# Shaping a nanobody against a phosphoglycerate mutase family protein

The starting design was a nanobody that had no reliably predicted position on its target, a phosphoglycerate mutase family protein from Actinomycetes. All structures and changes in binding described here were computed, and none was checked by measurement.

Target sequence: MELLLIRHARPHHIVDPSGADPALDPDGQEQAQLLAKALRGGRHGEIHRLVSSPMRRARQTAEFVRSTLSLPVEFDDRIAELDRGWTTYGVNLDAYPTRSLLFHDMNSGRLGENTFDPDAFRERAVAGVEDIVTAADDDSRVAVVCHGGVINAYLAHILGTDRLFFTFPTYTSVTRVHAHGDELRELLSVNEADHLR

Starting nanobody: QVQLVESGGGLVQAGGSLRLSCAASGFSLSTFGAHWYRQAPGKEREWVAAISADSSRIHYADSVKGRFTISRDNAKNTVYLQMNSLKPEDTAVYYCNVTGERPGLFQGYYWGQGTQVTVSA

Co-folded model of the target and the binder:
């Protein structure tokens, strides 16, 4: 089977003391439309299943794909991002004058004022993605709308690295993995975004 | 010091105009998209307008279309919001948010501290 890990489109950058779960902003809506058009045009081949994180930014991205391809959306809580329940979306760059500092903190379970368990996040995200892969028919292609952290966790798993965070996928980017039964996860590409121009 | 500072708020009568400025210091806006948000007392922060780093994409909320104009001057490291035909419902604290658009930058952000706009009937 072939796995397409898709980062959600751009959401609003908000602060919400009750928990930030932002909708797509207007740029994000355009990005999601371009993604859906590229998938309909067969840029990545025929899509047989569509799975999404339940978070609003992922659901709304998946809705553009659903309506364009006429595929039902399946939801999986395990592919939700590490920031679920946090009061802000995005990273305040005041705290991170260099990318090295940003990656160091994320790999240590810190992002701004928030903390998380990197091992627990990795375990949850990998289990969610692997269950999607193992449940799929051998000749199928599954689009999974998720998040930068989930994509990093799964790639770290198949590459066999303890460096959990090492890349920043572009909004609506496509990362492709070919699963050869239970034995091999072949990385075909990372961060394809040509549909954005 | 990295800062993003809004200015140009104040008290104005309905039908009047204000121009908000959002000035960056300690970093260049040239690779950042910019957004204006506003928050009225007891309400959620709402999006108002957006402009891309190169000004090629500009968007407005339906409530402000035709009345507000977002612009930028990268040489002055500043984003503007021209607000015309102001209404009492435009009363809010206005916030500038800038977000990295280049692939070499993380899609992180800066927020300003806000500037109060009050529109009297």
């Amino acid at each position: 089977m072939e796995l397409l890990l898709i980062r959600h489109a751009r959401p609003h950058h908000i602060v919400d003391p009750s928990g930030a779960d932002p909708a797509l902003d207007p740029d994000g809506q355009e990005q999601a439309q371009l993604l859906a058009k590229a998938l309909r045009g067969g840029r990545h081949g025929e899509i047989h299943r569509l799975v999404s994180s339940p978070m609003r930014r992922a659901r709304q991205t998946a809705e553009f794909v659903r309506s364009t391809l006429s595929l039902p959306v399946e939801f999986d809580d395990r592919i939700a991002e590490l920031d679920r329940g946090w009061t802000t979306y995005g990273v305040n760059l005041d705290a991170y004058p260099t990318r090295s500092l940003l990656f160091h903190d994320m790999n240590s379970g810190r992002l701004g004022e928030n903390t998380f368990d990197p091992d627990a996040f990795r375990e949850r995200a990998v289990a969610g993605v692997e269950d999607i892969v193992t449940a799929a028919d051998d000749d199928s292609r599954v689009a999974v709308v998720c998040h930068g952290g989930v994509i990093n966790a799964y790639l770290a798993h198949i590459l066999g690295t303890d460096r959990l965070f090492f890349t920043f996928p572009t909004y609506t980017s496509v990362t492709r993995v070919h699963a050869h039964g239970d034995e091999l996860r072949e990385l075909l590409s990372v961060n394809e975004a040509d549909h954005l121009r | 010091q990295v800062q993003l500072v809004e200015s140009g708020g104040g008290l104005v009568q309905a039908g009047g105009s204000l121009r908000l400025s959002c000035a960056a210091s300690g970093f260049s806006l040239s690779t950042f998209g910019a957004h204006w948000y506003r928050q009225a007392p007891g309400k959620e922060r709402e999006w108002v307008a957006a402009i891309s780093a190169d000004s090629s994409r500009i968007h407005y909320a339906d409530s402000v279309k035709g009345r507000f104009t977002i612009s930028r001057d990268n040489a002055k490291n500043t984003v503007y919001l021209q607000m015309n035909s102001l209404k009492p419902e435009d009363t809010a604290v206005y916030y500038c948010n800038v977000t990295g658009e280049r692939p070499g930058l993380f899609q992180g952000y800066y927020w300003g501290q806000g500037t109060q706009v009050t529109v009297s009937a």

Residues are numbered sequentially along each chain, not by an antibody scheme. Each design was compared with the parent sequence, meaning the best one up to that point.

## CDR1 and the base of CDR3

The first design, G33Y/T99S, ranked far higher than the start and became the parent sequence. The nanobody now had a defined position. In CDR1, where glycine had offered no side chain, Y33 lay against target R10 and D27 and hydrogen-bonded to D27. In CDR3, S99 hydrogen-bonded to target R10. Hydroxyl groups plausibly suited this charged patch, although neither swap could be credited separately.

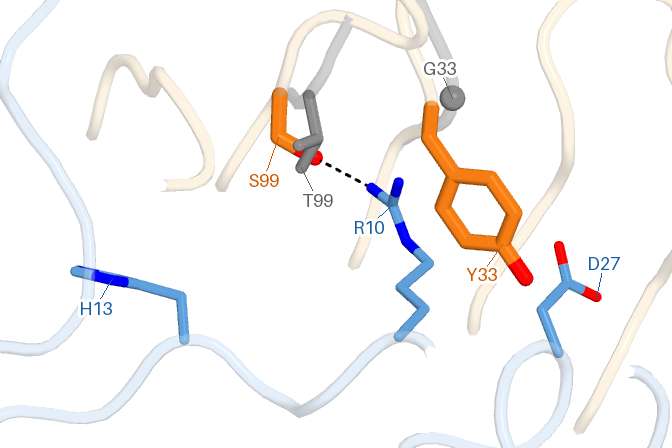
G33Y/T99S near target R10, H13 and D27, with old side chains gray, new ones orange and target residues blue. The close-ups each come from a single predicted structure, whose polar contacts are dashed; the discussion ignores those that don't recur across predictions.

## Along the CDR3 loop

With F106Y, predicted affinity was far lower. Binder F106 had nestled among target E81, L82, D83, Y89, G90 and L111, but the variant could not be placed reliably. Tyrosine adds only a hydroxyl, which suggested that this pocket lacked the room or a suitable partner for one. Phenylalanine stayed.

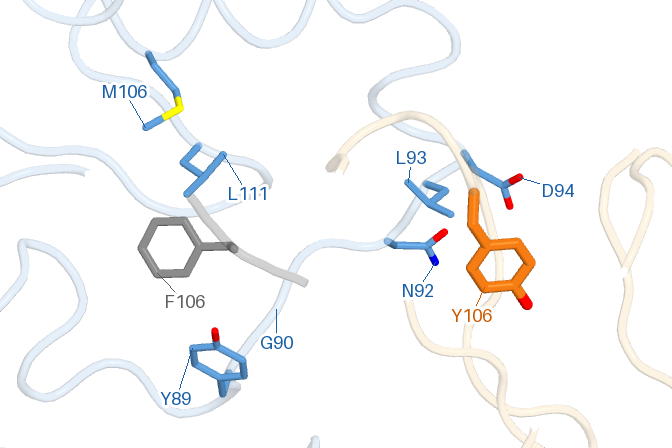
F106Y overlaid on the parent's pose, near target Y89, G90, M106 and L111.

F106W/Y109R had a strongly negative predicted effect and was dropped. Binder Y109 had rested against target H13, G90, V91 and N92, its backbone hydrogen-bonded to those of V91 and L93. No dependable pose remained. Either the larger ring at 106 or the exchange of a flat aromatic group for a flexible cation at 109 could have been responsible.

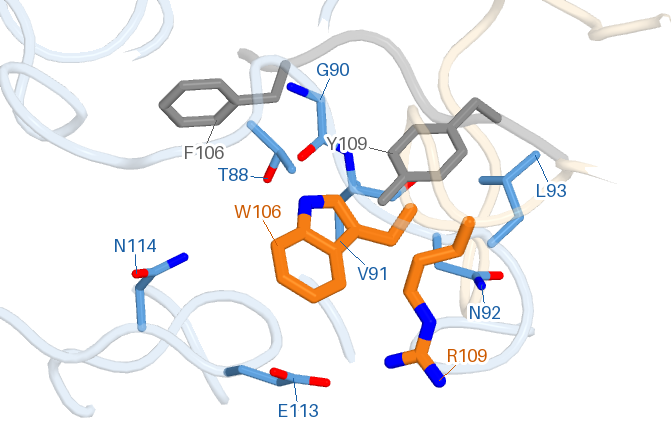
F106W/Y109R overlaid on the parent's pose, near target G90, V91, N92 and L93.

The G104I/Q107L design ranked lower and was not kept. Both binder positions retained their backbone hydrogen bonds, 104 to target R7 and 107 to target V91. Isoleucine added contacts with target V91, L102 and F168, while leucine reached target R10, H13 and Y89. These gains did not explain the decline, and showed that more contact need not improve a prediction.

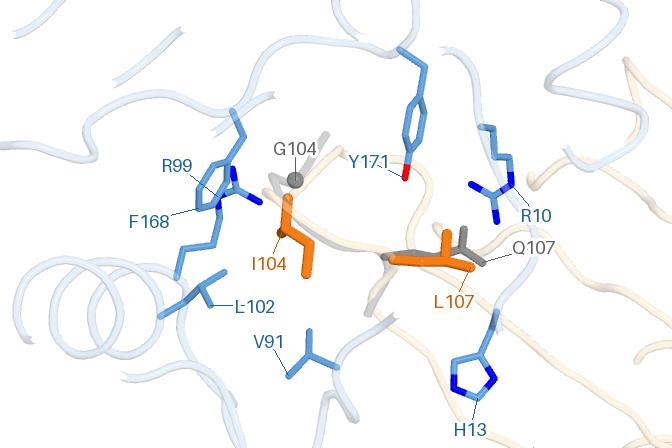
G104I/Q107L among target R10, H13, V91, L102 and F168.

For G108S/Y109N, predicted affinity fell sharply, so the parent sequence stood. Binder G108 had only grazed target V91 and L93, and the variant had no settled position. Serine may have restricted a backbone shape open to glycine, or asparagine may have been too small to replace the tyrosine ring.

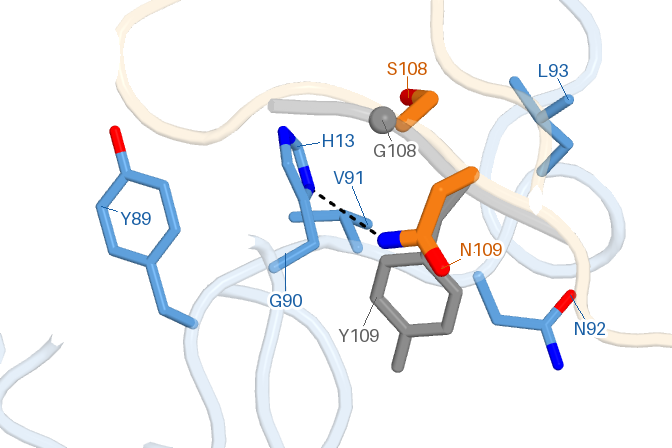
G108S/Y109N beside target H13, G90, V91, N92 and L93.

The single swap P103M ranked lower. Proline had touched target F168 and T170, with a backbone hydrogen bond to target R99, whereas methionine leaned on target L93. Binder R102 also left target R99, while binder Q107 gained contact with target Y89 and a hydrogen bond to the target's P11 backbone. Proline's rigid ring may have helped hold the loop in shape, and it was retained.

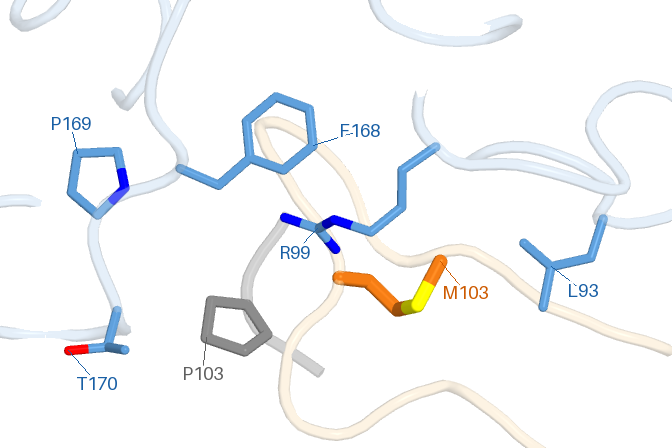
P103M with target L93, R99, F168 and T170.

G104S had a positive predicted effect and joined the parent sequence. Serine kept the backbone hydrogen bond to target R7 and added contact with target F168. Elsewhere, binder H35 met target D25 and binder H59 met target E30, although binder Y33 lost its hydrogen bond to D27. A small side chain may have filled spare room without crowding the loop. The earlier isoleucine had also reached F168, but its partner swap prevented a clean comparison.

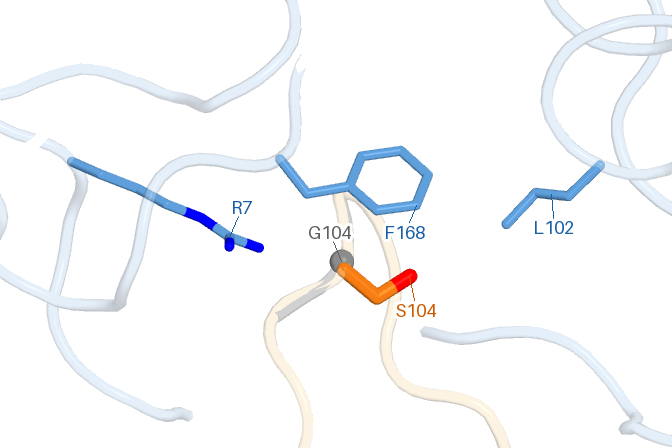
G104S beside target R7, L102 and F168.

## The CDR2 loop

S52N left predicted affinity about the same and was not adopted. Neither serine nor asparagine made a lasting contact with the target from this CDR2 position, which probably explained the neutral result.

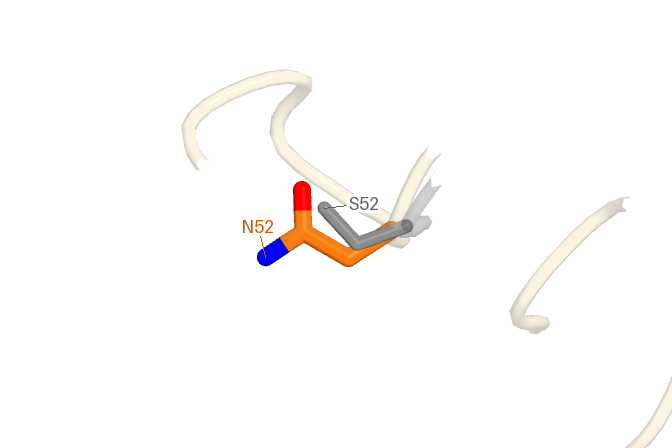
S52N, with no target residue close enough to be drawn.

## The middle and flanks of CDR3

L105Y/Y109R ranked far lower and was discarded. Binder L105 had fitted against target M106, G148, F165 and F168, with a backbone hydrogen bond to R7. The variant lacked a reliable pose. A larger, more polar tyrosine may have suited this greasy patch poorly, but Y109R, shared with an earlier steep decline, was also a candidate.

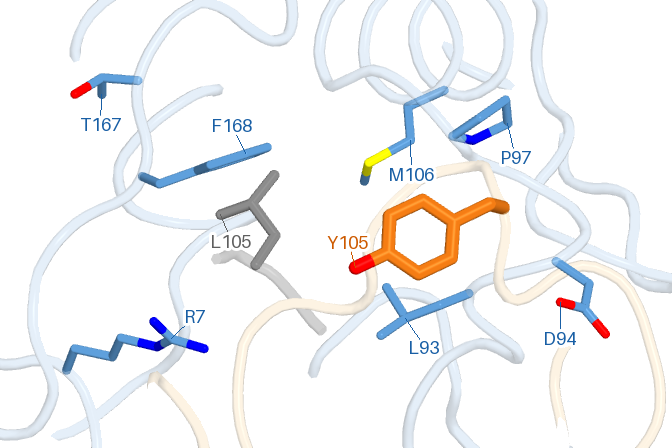
L105Y overlaid on the parent's pose, near target R7, M106, T167 and F168.

The predicted effect of E101D/Y110K was strongly negative, and the pair was set aside. Binder E101 had made no persistent target contact, while binder Y110 had leaned on target L93. After the swaps, the nanobody's placement became uncertain. Shortening the acidic side chain might have disturbed the loop itself, but the contacts did not identify a cause.

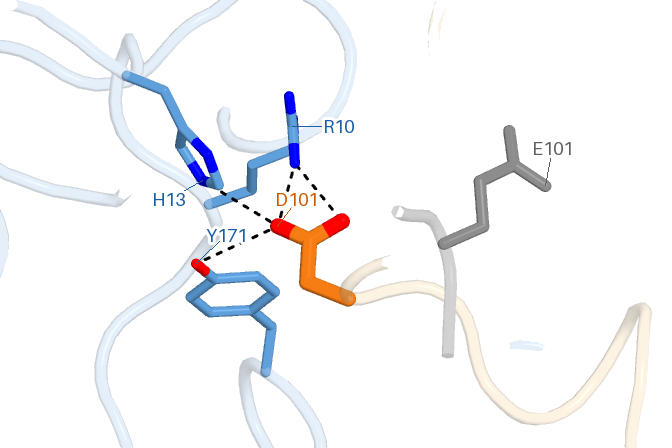
E101D with target R10, H13 and Y171.

R102Q/P103S gave lower predicted affinity and was not carried forward. Glutamine removed a positive charge from beside target R99, but made no stable contact of its own. Serine traded proline's contacts with target R99 and F168 for hydrogen bonds to target R7 and the P169 backbone, plus contact with T170. Binder Q107 also gained contact with target Y171. As with P103M, losing proline's stiffness and its link to R99 may have outweighed the gains.

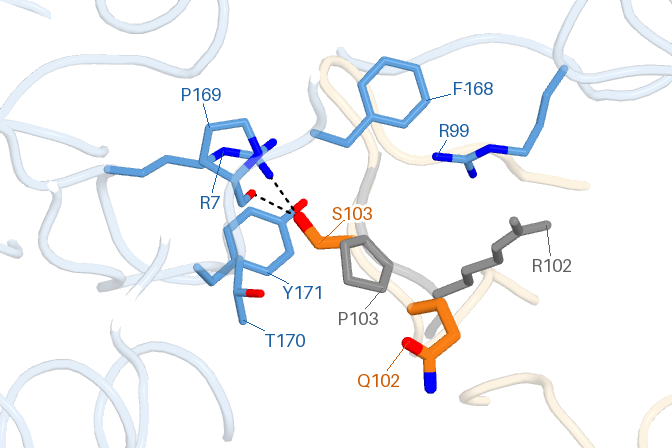
R102Q/P103S among target R7, R99, F168, P169 and T170.

A design carrying S104I/F106Y ranked far lower, leaving the parent sequence unchanged. Binder S104 had adjoined target R7 and F168, and binder F106 had occupied its pocket, now including target M106. No clear binding mode survived. F106Y alone had already produced such a result, so isoleucine's share was unknown.

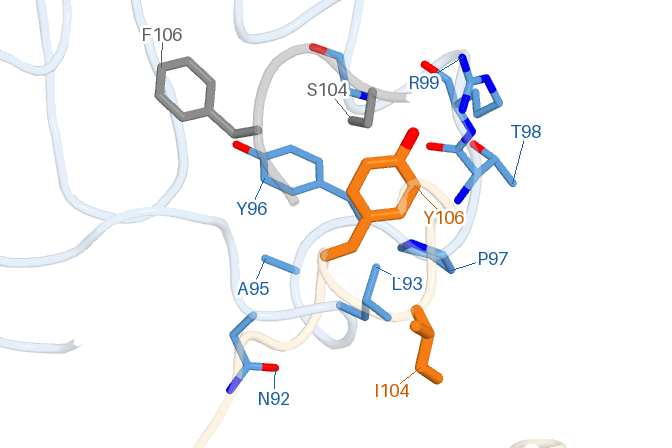
S104I/F106Y overlaid on the parent's pose, near target N92, L93, R99 and L102.

G100N/Y110F had an essentially neutral predicted effect and was not retained. Binder G100 had made a backbone hydrogen bond to target R10, which asparagine merely brushed. Phenylalanine at 110 preserved the contact with target L93, suggesting that the tyrosine hydroxyl mattered little there.

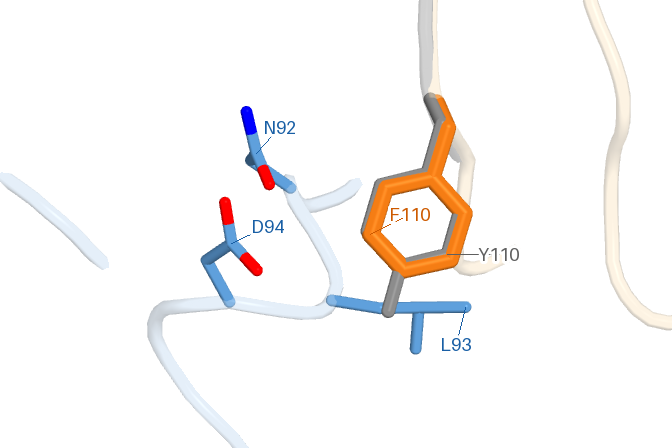
Y110F beside target N92, L93 and D94.

Predicted affinity was much lower for S104N/Y110L, and neither swap was kept. In the parent sequence, serine had met target R7 and F168, and tyrosine had met target L93, but the variant could not be positioned with confidence. Asparagine may have been too bulky at 104, or branched leucine a poor fit at 110.

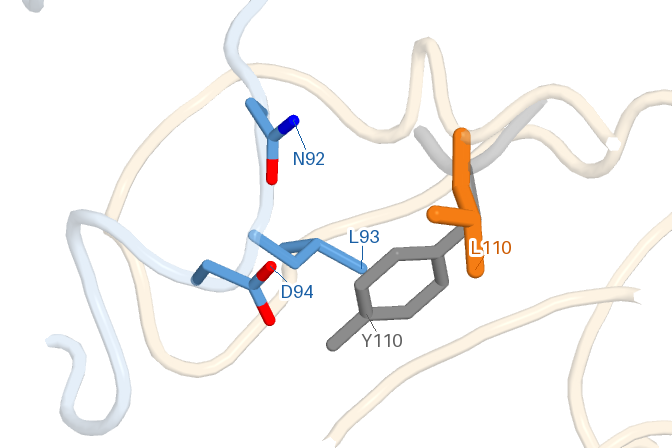
Y110L overlaid on the parent's pose, near target N92, L93 and D94.

## CDR2 and the C-terminal side of CDR3

R57K/Y110K ranked far higher and became the parent sequence. In CDR2, lysine preserved arginine's salt bridge to target D27 without its close packing. Binder K110 still lay against target L93, presumably through the hydrocarbon part of its side chain. Binder V2 gained contacts with target L93 and D94, and binder F27 with L93, while binder Q107 lost a hydrogen bond to target Y171.

A closer fit around L93 may have driven the gain, although neither swap was tested alone. Because Y110K was acceptable here, E101D became the likelier cause of the earlier E101D/Y110K decline.

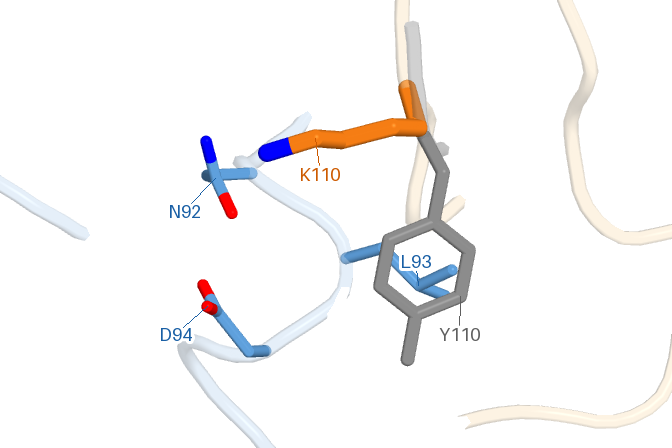
Y110K beside target N92, L93 and D94.

F106M had a strongly negative predicted effect, so phenylalanine remained. Its ring had sat among target E81, L82, D83, Y89, G90, M106 and L111, and methionine gave no trustworthy pose. Both side chains are hydrophobic, so the pocket probably also depended on the ring's flat, rigid shape.

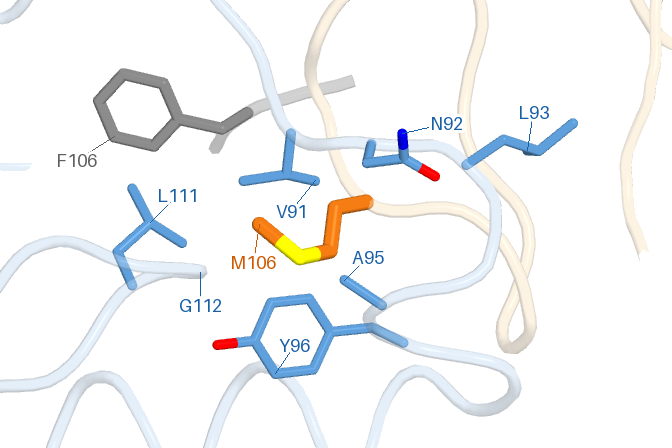
F106M overlaid on the parent's pose, near target V91, N92, L93 and L111.

## The whole interface

The best design carried G33Y/R57K/T99S/G104S/Y110K. It ranked far higher than the start and had a confidently predicted interface.

Final nanobody: QVQLVESGGGLVQAGGSLRLSCAASGFSLSTFYAHWYRQAPGKEREWVAAISADSSKIHYADSVKGRFTISRDNAKNTVYLQMNSLKPEDTAVYYCNVSGERPSLFQGYKWGQGTQVTVSA

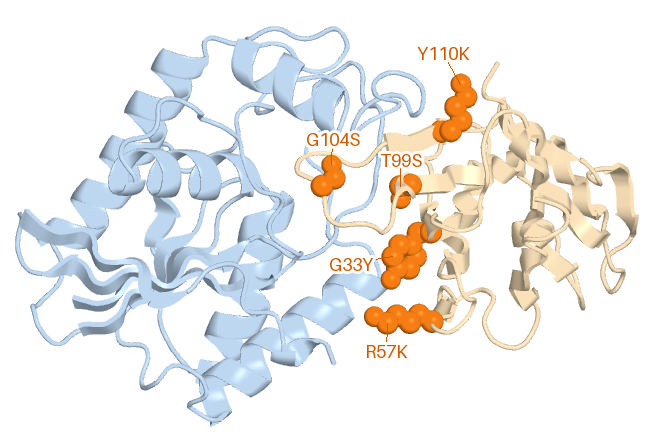
The final complex, with the target pale blue, the binder pale orange and side chains that differ from the start as orange spheres.

The predictions favored an interface carried by CDR3. Binder F106 filled the pocket by target L82, Y89 and L111, while hydrophobic L105 met target F165 and F168. Binder Q107 and aromatic Y109 paired with the target backbone around V91. Rigid proline at binder position 103 and small serine at 104 were preferred within the loop.

Around this core, the favored binder placed Y33 and a small polar S99 by target R10, a positive K57 by target D27, and V2, F27, F32 and K110 around target L93. Its framework aromatics Y37 and W47 met target H12.

The predictions argued most clearly against replacing binder F106, even conservatively, or P103. Swaps at binder E101, L105, Q107, G108 and Y109, and residues larger than serine at 104, also accompanied lower predicted affinity, but were tested only in pairs and so remained weaker warnings.